# Nanobody variants against a thioredoxin-like fold domain-containing protein

The target is a thioredoxin-like fold domain-containing protein from Gammaproteobacteria incertae sedis.

Target sequence: MTPAQNLQADAANARAQGLPILLVFSAAHCPFCDLLDEEILKPMMISGDYTDKVILRNVDLDEYDTITDFEGRKSDPASLAQQYDINMTPTMLLLDPRGRELVKRIRGIGGAIEYFGADLDIEIDKARKKLRSREAAVSPLP

Starting nanobody, numbered sequentially along the chain: QVQLQESGGGLVQAGGSLRLSCAASGSSLSIIMAGWYRQAPGKQREFVAISRGESTKYAGSVKGRFTISRDNAKNTVYLQMNSLEPEDTAVYYCNVRIGNYFYWGQGTQVTVSA

Modelled complex:
Amino acid sequence: MTPAQNLQADAANARAQGLPILLVFSAAHCPFCDLLDEEILKPMMISGDYTDKVILRNVDLDEYDTITDFEGRKSDPASLAQQYDINMTPTMLLLDPRGRELVKRIRGIGGAIEYFGADLDIEIDKARKKLRSREAAVSPLP
Amino acid sequence: QVQLQESGGGLVQAGGSLRLSCAASGSSLSIIMAGWYRQAPGKQREFVAISRGESTKYAGSVKGRFTISRDNAKNTVYLQMNSLEPEDTAVYYCNVRIGNYFYWGQGTQVTVSA
Repeated sequence: MTPAQNLQADAANARAQGLPILLVFSAAHCPFCDLLDEEILKPMMISGDYTDKVILRNVDLDEYDTITDFEGRKSDPASLAQQYDINMTPTMLLLDPRGRELVKRIRGIGGAIEYFGADLDIEIDKARKKLRSREAAVSPLP
Repeated sequence: QVQLQESGGGLVQAGGSLRLSCAASGSSLSIIMAGWYRQAPGKQREFVAISRGESTKYAGSVKGRFTISRDNAKNTVYLQMNSLEPEDTAVYYCNVRIGNYFYWGQGTQVTVSA
């Protein structure tokens, strides 16, 4: 997974392409995080089928490196998790370019892993539809 | 349910020392990772120190002055703060990982007078 470093820059890219940001909170030595990455997220990104559907970024809660937040301020993994009230891993958020949740967050991996990929695909599509509706209303130019 | 009890804060003169404690209760599982963060009035919360396994890391502003340590038998993490300066004044928060869950303490005030 691509680590989050500058969410403000990611937001600018997301806005330019009309894409949601899938922000994944994970940790080292987290078997469900490893399963999610190896079986779902890595295949999604390698397939090329999601390059025009979502921007994927990872926040590792065992790390402390600086992350620029959506407003351009200095932050870090634990502080971002506190901001979004993240208390377990894995947790996934589908965000608009202002860092607001588009759909209900996904905590853990429910059920069999093979069905989880289809569920995530559905949530990405819902987030994309909601994002297009919001951006059409907010960003008119003369 | 896991509960965190923070202690050891207070008022101290510049050059002094304090030791913060953060004790976890309510789980038979050990702390895997622990960290200290601080937030001064009007500022964002910032990283201070982290302990993972045998590895420790510090923010540059506290390196050499602060020491994080853990007592796994007591599920307690400590922050020894030496050579305190007025810029260290903040609310200090512990953050611990137990299993796949992360917990924050309520915060303890540290005030360093000139």

All structures and binding outcomes here come from computation, not from experiment.

## 1. Arg97→Phe

Arg97, in the binder's CDR3, forms a salt bridge with target Asp62 and hydrogen bonds to the backbone of target Ala28 and His29. With Phe in its place, predicted binding is greatly diminished relative to the reference, meaning the best design so far, here the starting nanobody. No reliable pose emerges, probably because a phenyl ring offers neither charge nor hydrogen-bond donors. A mutation is carried forward only if it improves on the reference.

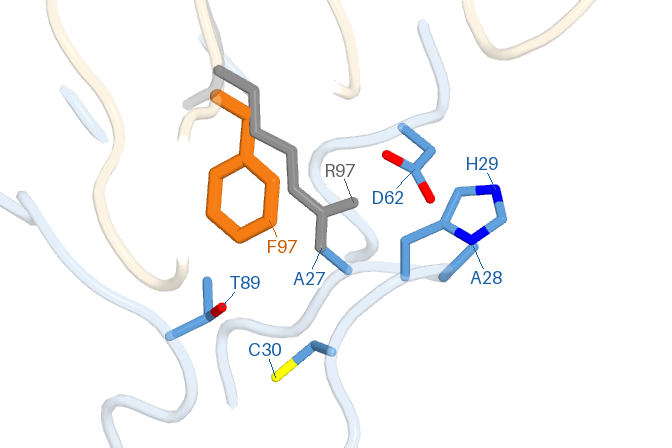
Arg97→Phe, with the old side chain in gray, the new one in orange, and target residues including Ala28, His29 and Asp62 in blue. The close-ups each come from a single predicted structure, whose polar contacts are dashed; the text goes by what most predictions agree on, which may be fewer bonds.

## 2. Phe102→Leu

Phe102 in CDR3 rests against target Ala27, Leu61 and Thr89 and shares a backbone hydrogen bond with target Asn87. Leu leaves modelled target engagement comparable to the reference, so Phe stays.

Leu keeps the backbone bond and packs against Asn87 instead. Binder Arg97 gains contact with target Ala27 but loses its bond to His29. An aromatic ring appears dispensable here.

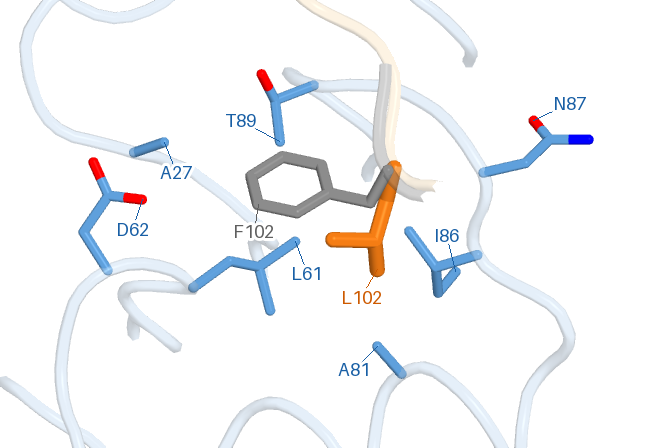
Phe102→Leu beside target Ala27, Leu61, Asn87 and Thr89.

## 3. Tyr101→Ser

Tyr101 in CDR3 lies against target Met88. Here is what Ser does: it lowers predicted affinity. The complex cannot be modelled with confidence, and a likely cause is that a small polar side chain cannot cover the methionine as the ring does.

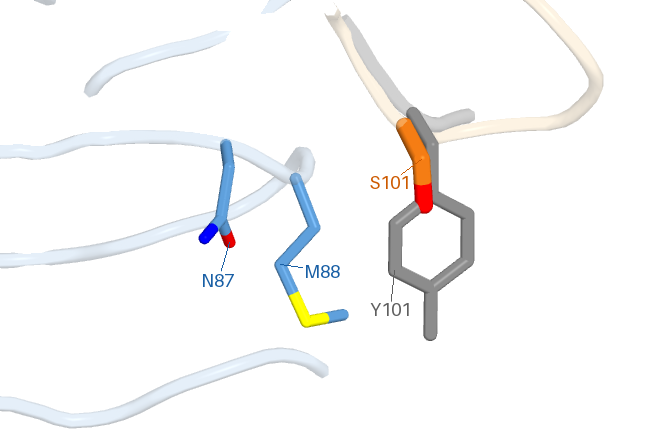
Tyr101→Ser beside target Asn87 and Met88.

## 4. Asn100→Thr

Asn100 in CDR3 makes a backbone-to-backbone hydrogen bond with target Thr89. The binder carrying Thr is predicted to underperform the reference. It has no dependable pose. Thr could in principle make the same bond, so the contacts leave the loss unexplained.

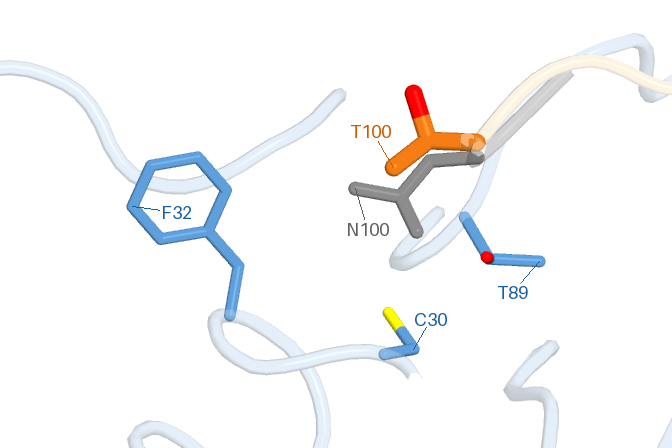
Asn100→Thr near target Cys30, Phe32 and Thr89.

## 5. Ile50→Phe

Ile50 in CDR2 contacts target Tyr64. In the Phe mutant, predicted binding is roughly preserved, and the reference is unchanged. The ring reaches target Asp62 and Glu63 as well as Tyr64, but nonpolar contact with acidic residues probably adds little.

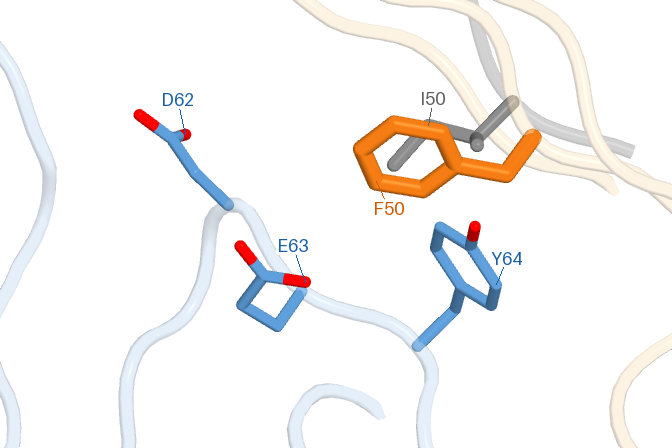
Ile50→Phe beside target Asp62, Glu63 and Tyr64.

## 6. Arg97→Met

Met replaces the CDR3 arginine that bonds to target Ala28, His29 and Asp62. The effect on computed engagement is a large reduction from the reference. No trustworthy pose remains, suggesting that length and flexibility cannot stand in for the guanidinium group.

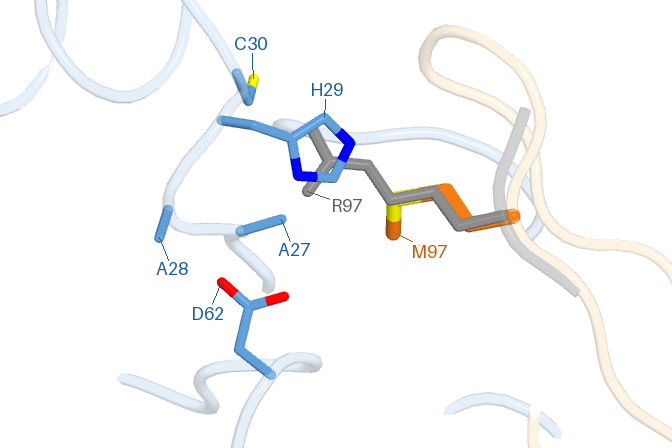
Arg97→Met near target Ala28, His29 and Asp62.

## 7. Phe102→Lys

Lys puts a charge where binder Phe102 meets target Ala27, Leu61 and Thr89. This sharply lowers predicted affinity. The binder's placement becomes uncertain, plausibly because burying an ammonium group against this largely nonpolar patch is costly.

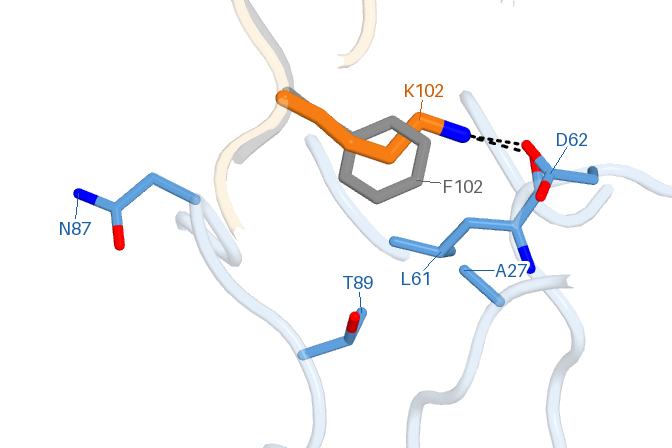
Phe102→Lys with target Ala27, Leu61, Asp62 and Thr89.

## 8. Arg97→Gln

Gln offers a neutral amide where binder Arg97 pairs with target Asp62 and the backbone of Ala28 and His29. This variant is predicted to bind far less well than the reference. It yields no convincing complex, so hydrogen bonding without arginine's charge and reach seems insufficient.

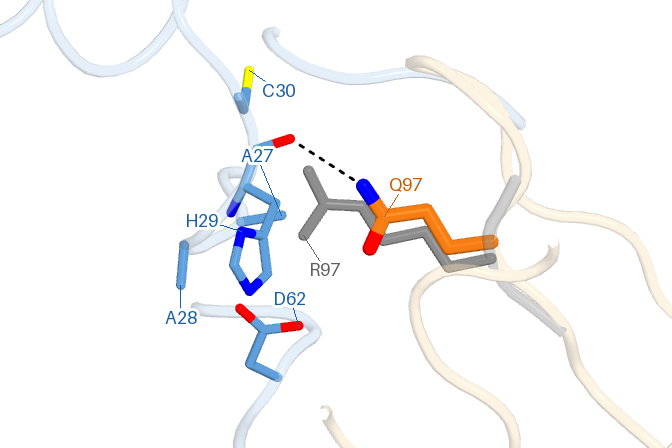
Arg97→Gln beside target Ala28, His29 and Asp62.

## 9. Phe102→Asn

A small amide replaces the CDR3 ring that covers target Ala27, Leu61 and Thr89. The mutant's predicted binding is greatly diminished. No pose is well supported. Taken with Leu and Lys, this points to a need for hydrophobic bulk.

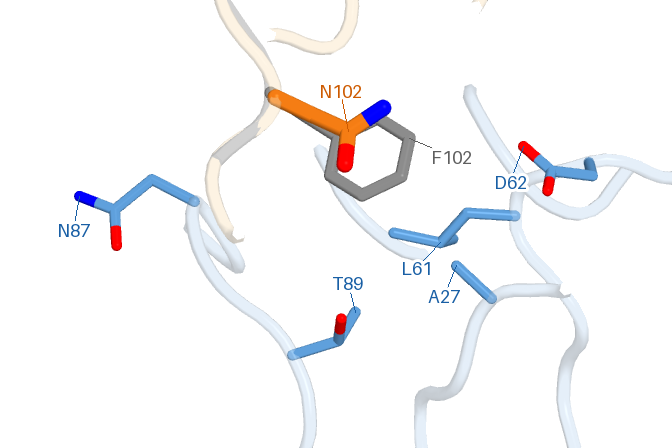
Phe102→Asn near target Ala27, Leu61 and Thr89.

## 10. Asn95→Asp

Asn95, at the base of CDR3, only grazes target Ala78. With Asp, modelled engagement falls far below the reference. There is no reliable pose to inspect. A carboxylate may be costly to desolvate here, or may be repelled by the target's acidic loop.

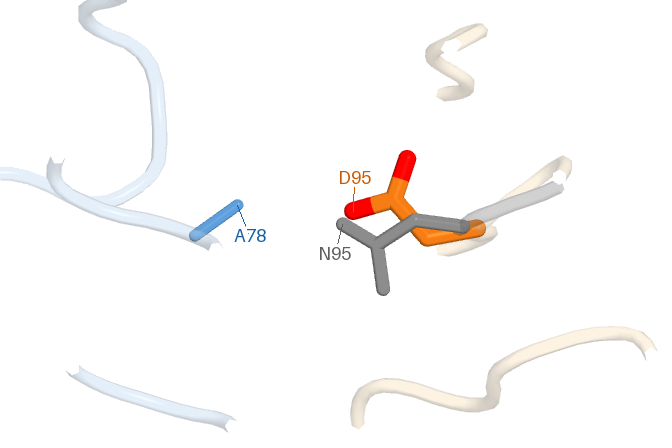
Asn95→Asp near target Ala78.

## 11. Asn95→Leu

Leu replaces binder Asn95, which just brushes target Ala78, with a nonpolar side chain of similar size. It raises predicted affinity, and this variant becomes the reference.

Leu95 still hardly contacts Ala78, but hydrogen bonds appear in the binder's framework: Gln44 bonds to target Asp69 and Arg73, and Arg45 makes a backbone hydrogen bond with target Ser79. The benefit may be indirect, with a hydrophobic residue letting the framework settle better against the target.

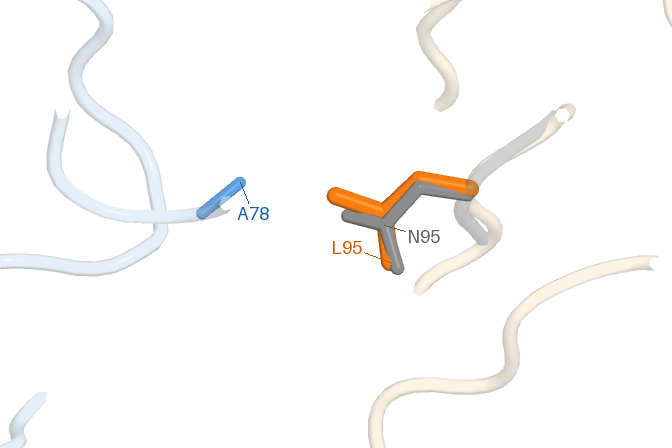
Asn95→Leu near target Ala78.

## 12. Arg97→Trp

Trp brings a bulky indole to the CDR3 position that bonds to target Ala28, His29 and Asp62. The binder carrying it is predicted to underperform the reference by a wide margin. It cannot be placed confidently, which again is consistent with losing the salt bridge and backbone bonds.

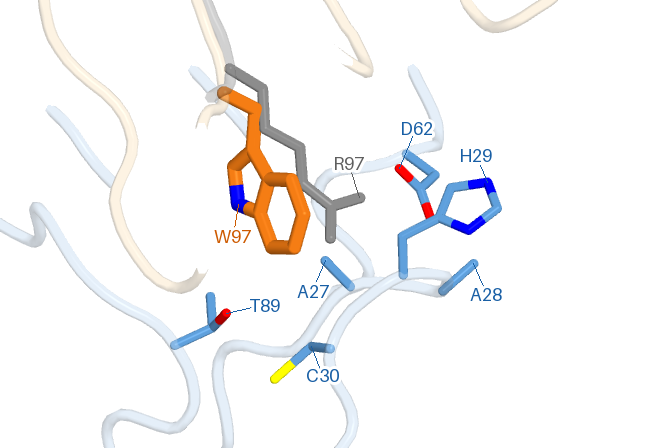
Arg97→Trp with target Ala28, His29, Asp62 and Thr89.

## 13. Met33→Arg

Met33 in CDR1 makes only glancing contact with target Leu61 and Asp62. In the Arg mutant, predicted binding is greatly enhanced, and Arg33 joins Leu95 in the reference.

Arg33 donates a hydrogen bond to the Leu61 backbone and forms a salt bridge with Asp62. The gain likely comes from adding a well-placed positive charge at an acidic loop already engaged by binder Arg52 and Arg97.

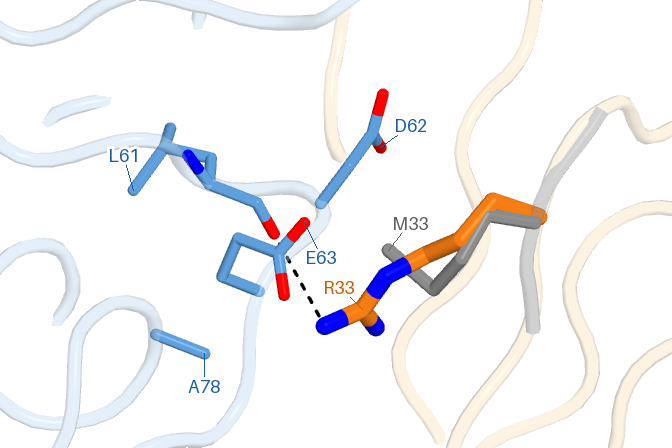
Met33→Arg beside target Leu61, Asp62 and Glu63.

## 14. Phe102→Trp

Trp enlarges the CDR3 ring that sits on target Ala27, Leu61 and Thr89. Computed engagement is reduced relative to the reference.

Trp102 loses Ala27 but touches target Leu61, Asp62, Asn87, Met88 and Thr89, keeps the Asn87 backbone bond and adds a hydrogen bond to Thr89. Meanwhile, binder Arg33 packs against Asp62 and loses its bond to Leu61. The indole may crowd that arginine, costing more than the extra contacts return.

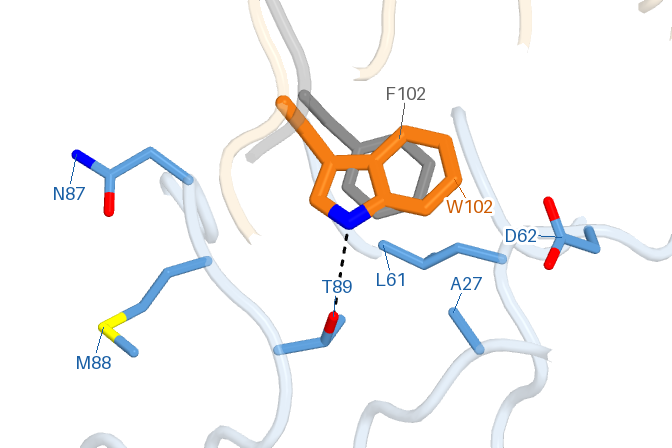
Phe102→Trp with target Leu61, Asp62, Asn87, Met88 and Thr89.

## 15. Arg97→Thr

Short, branched Thr replaces the binder arginine that spans target Ala28, His29 and Asp62. It lowers expected affinity steeply. No credible pose results, presumably because Thr lacks both the reach and the charge for those bonds.

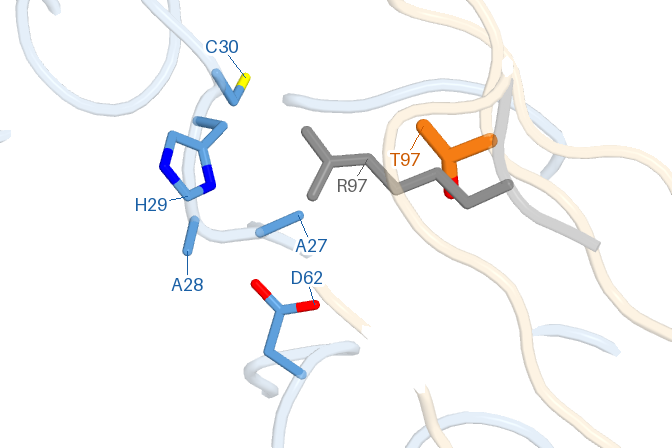
Arg97→Thr near target Ala28, His29 and Asp62.

## 16. Arg33→Tyr

Arg33 in CDR1 holds the backbone of target Leu61 and the carboxylate of Asp62. The binder carrying Tyr is predicted to fall far short of the reference. Its pose is uncertain. Since neutral Met and Tyr both trail Arg, the charged group probably matters more than bulk.

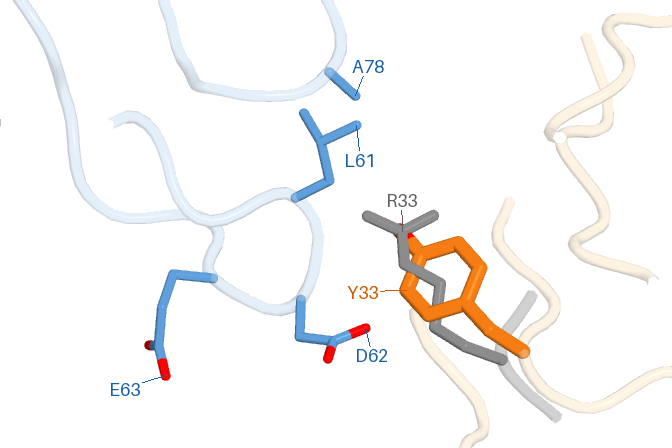
Arg33→Tyr beside target Leu61, Asp62 and Glu63.

## 17. Asn100→Met

Binder Asn100 pairs its backbone with that of target Thr89. In the Met mutant, predicted binding is diminished. Met keeps that bond and adds contact with target Cys30, so the contacts do not account for the drop. As Thr also does worse, Asn may suit the shape of the CDR3 loop.

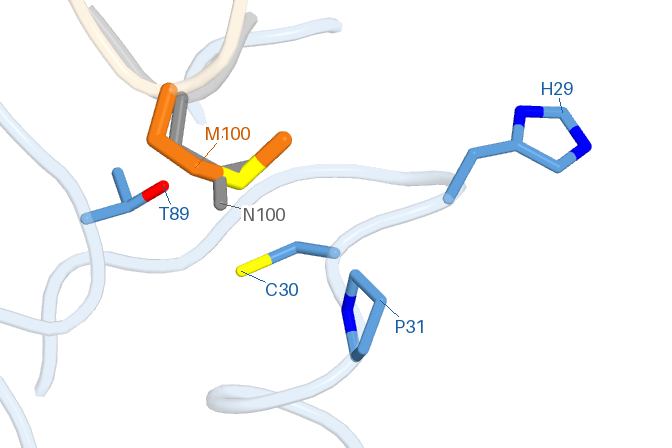
Asn100→Met near target His29, Cys30, Pro31 and Thr89.

## 18. Lys57→Asn

Lys57 in CDR2 leans on target Tyr64. With Asn, modelled engagement is improved relative to the reference, and the mutation is kept. Asn57 retains the packing and adds a hydrogen bond to Tyr64, which is the likely source of the gain.

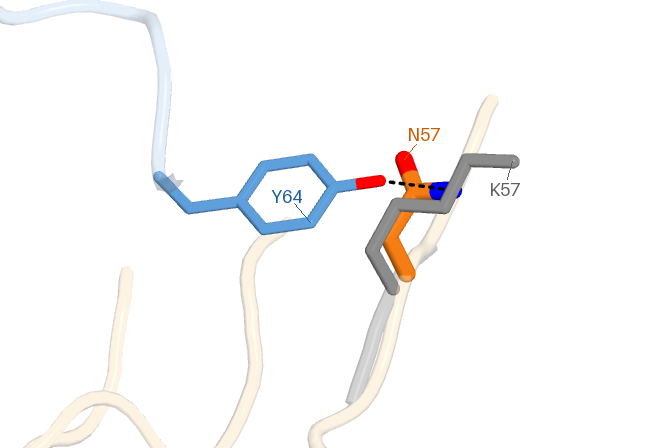
Lys57→Asn beside target Tyr64.

## The resulting design

The best design overall is variant 18, carrying Met33→Arg + Lys57→Asn + Asn95→Leu. It is predicted to bind far better than the starting nanobody, and its interface is modelled with confidence.

Final sequence: QVQLQESGGGLVQAGGSLRLSCAASGSSLSIIRAGWYRQAPGKQREFVAISRGESTNYAGSVKGRFTISRDNAKNTVYLQMNSLEPEDTAVYYCLVRIGNYFYWGQGTQVTVSA

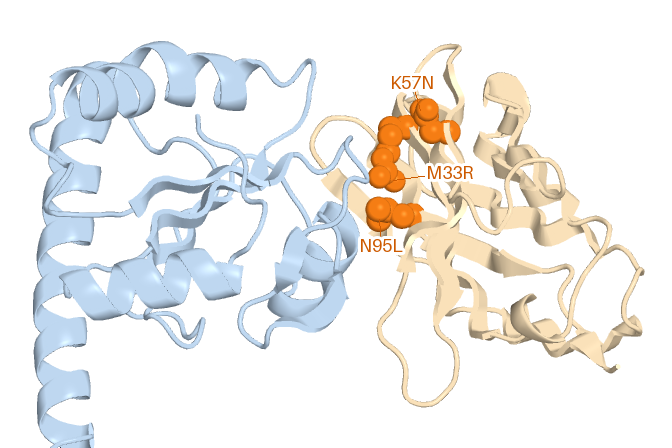
The whole final complex, with the target in pale blue, the binder in pale orange, and binder side chains Arg33, Asn57 and Leu95 as orange spheres.

## What this target wants from a binder

Above all, the predictions favor arginines around the target's acidic loop. Binder Arg33 and Arg97 form salt bridges with target Asp62, binder Arg52 forms one with Glu63, and each also hydrogen-bonds to the target backbone. Every replacement tried for Arg97, whether aromatic, flexible or polar, brings a large predicted loss.

Along CDR3, they favor Asn100, Tyr101 over target Met88, and a medium-sized hydrophobic residue, Phe or Leu, at 102. The backbones of binder positions 100 and 102 pair with target Thr89 and Asn87. At binder position 95, nonpolar Leu is preferred despite little direct contact.

Around target Tyr64, the models favor a hydrogen-bonding Asn at binder position 57 and accept Ile or Phe at 50. The binder's framework also contributes, although these positions are not varied: Phe47 meets target Tyr64, Gln44 meets Asp69 and Arg73, and Tyr37, Arg45 and Trp104 lie against the target helix bearing Ala78 and Gln82.

In the binder, the predictions argue against neutral residues at 33 or 97, Asp at 95, Thr or Met at 100, Ser at 101, and polar, charged or oversized side chains at 102. Extra contacts alone, as with Phe50, Met100 and Trp102, do not ensure better predicted binding.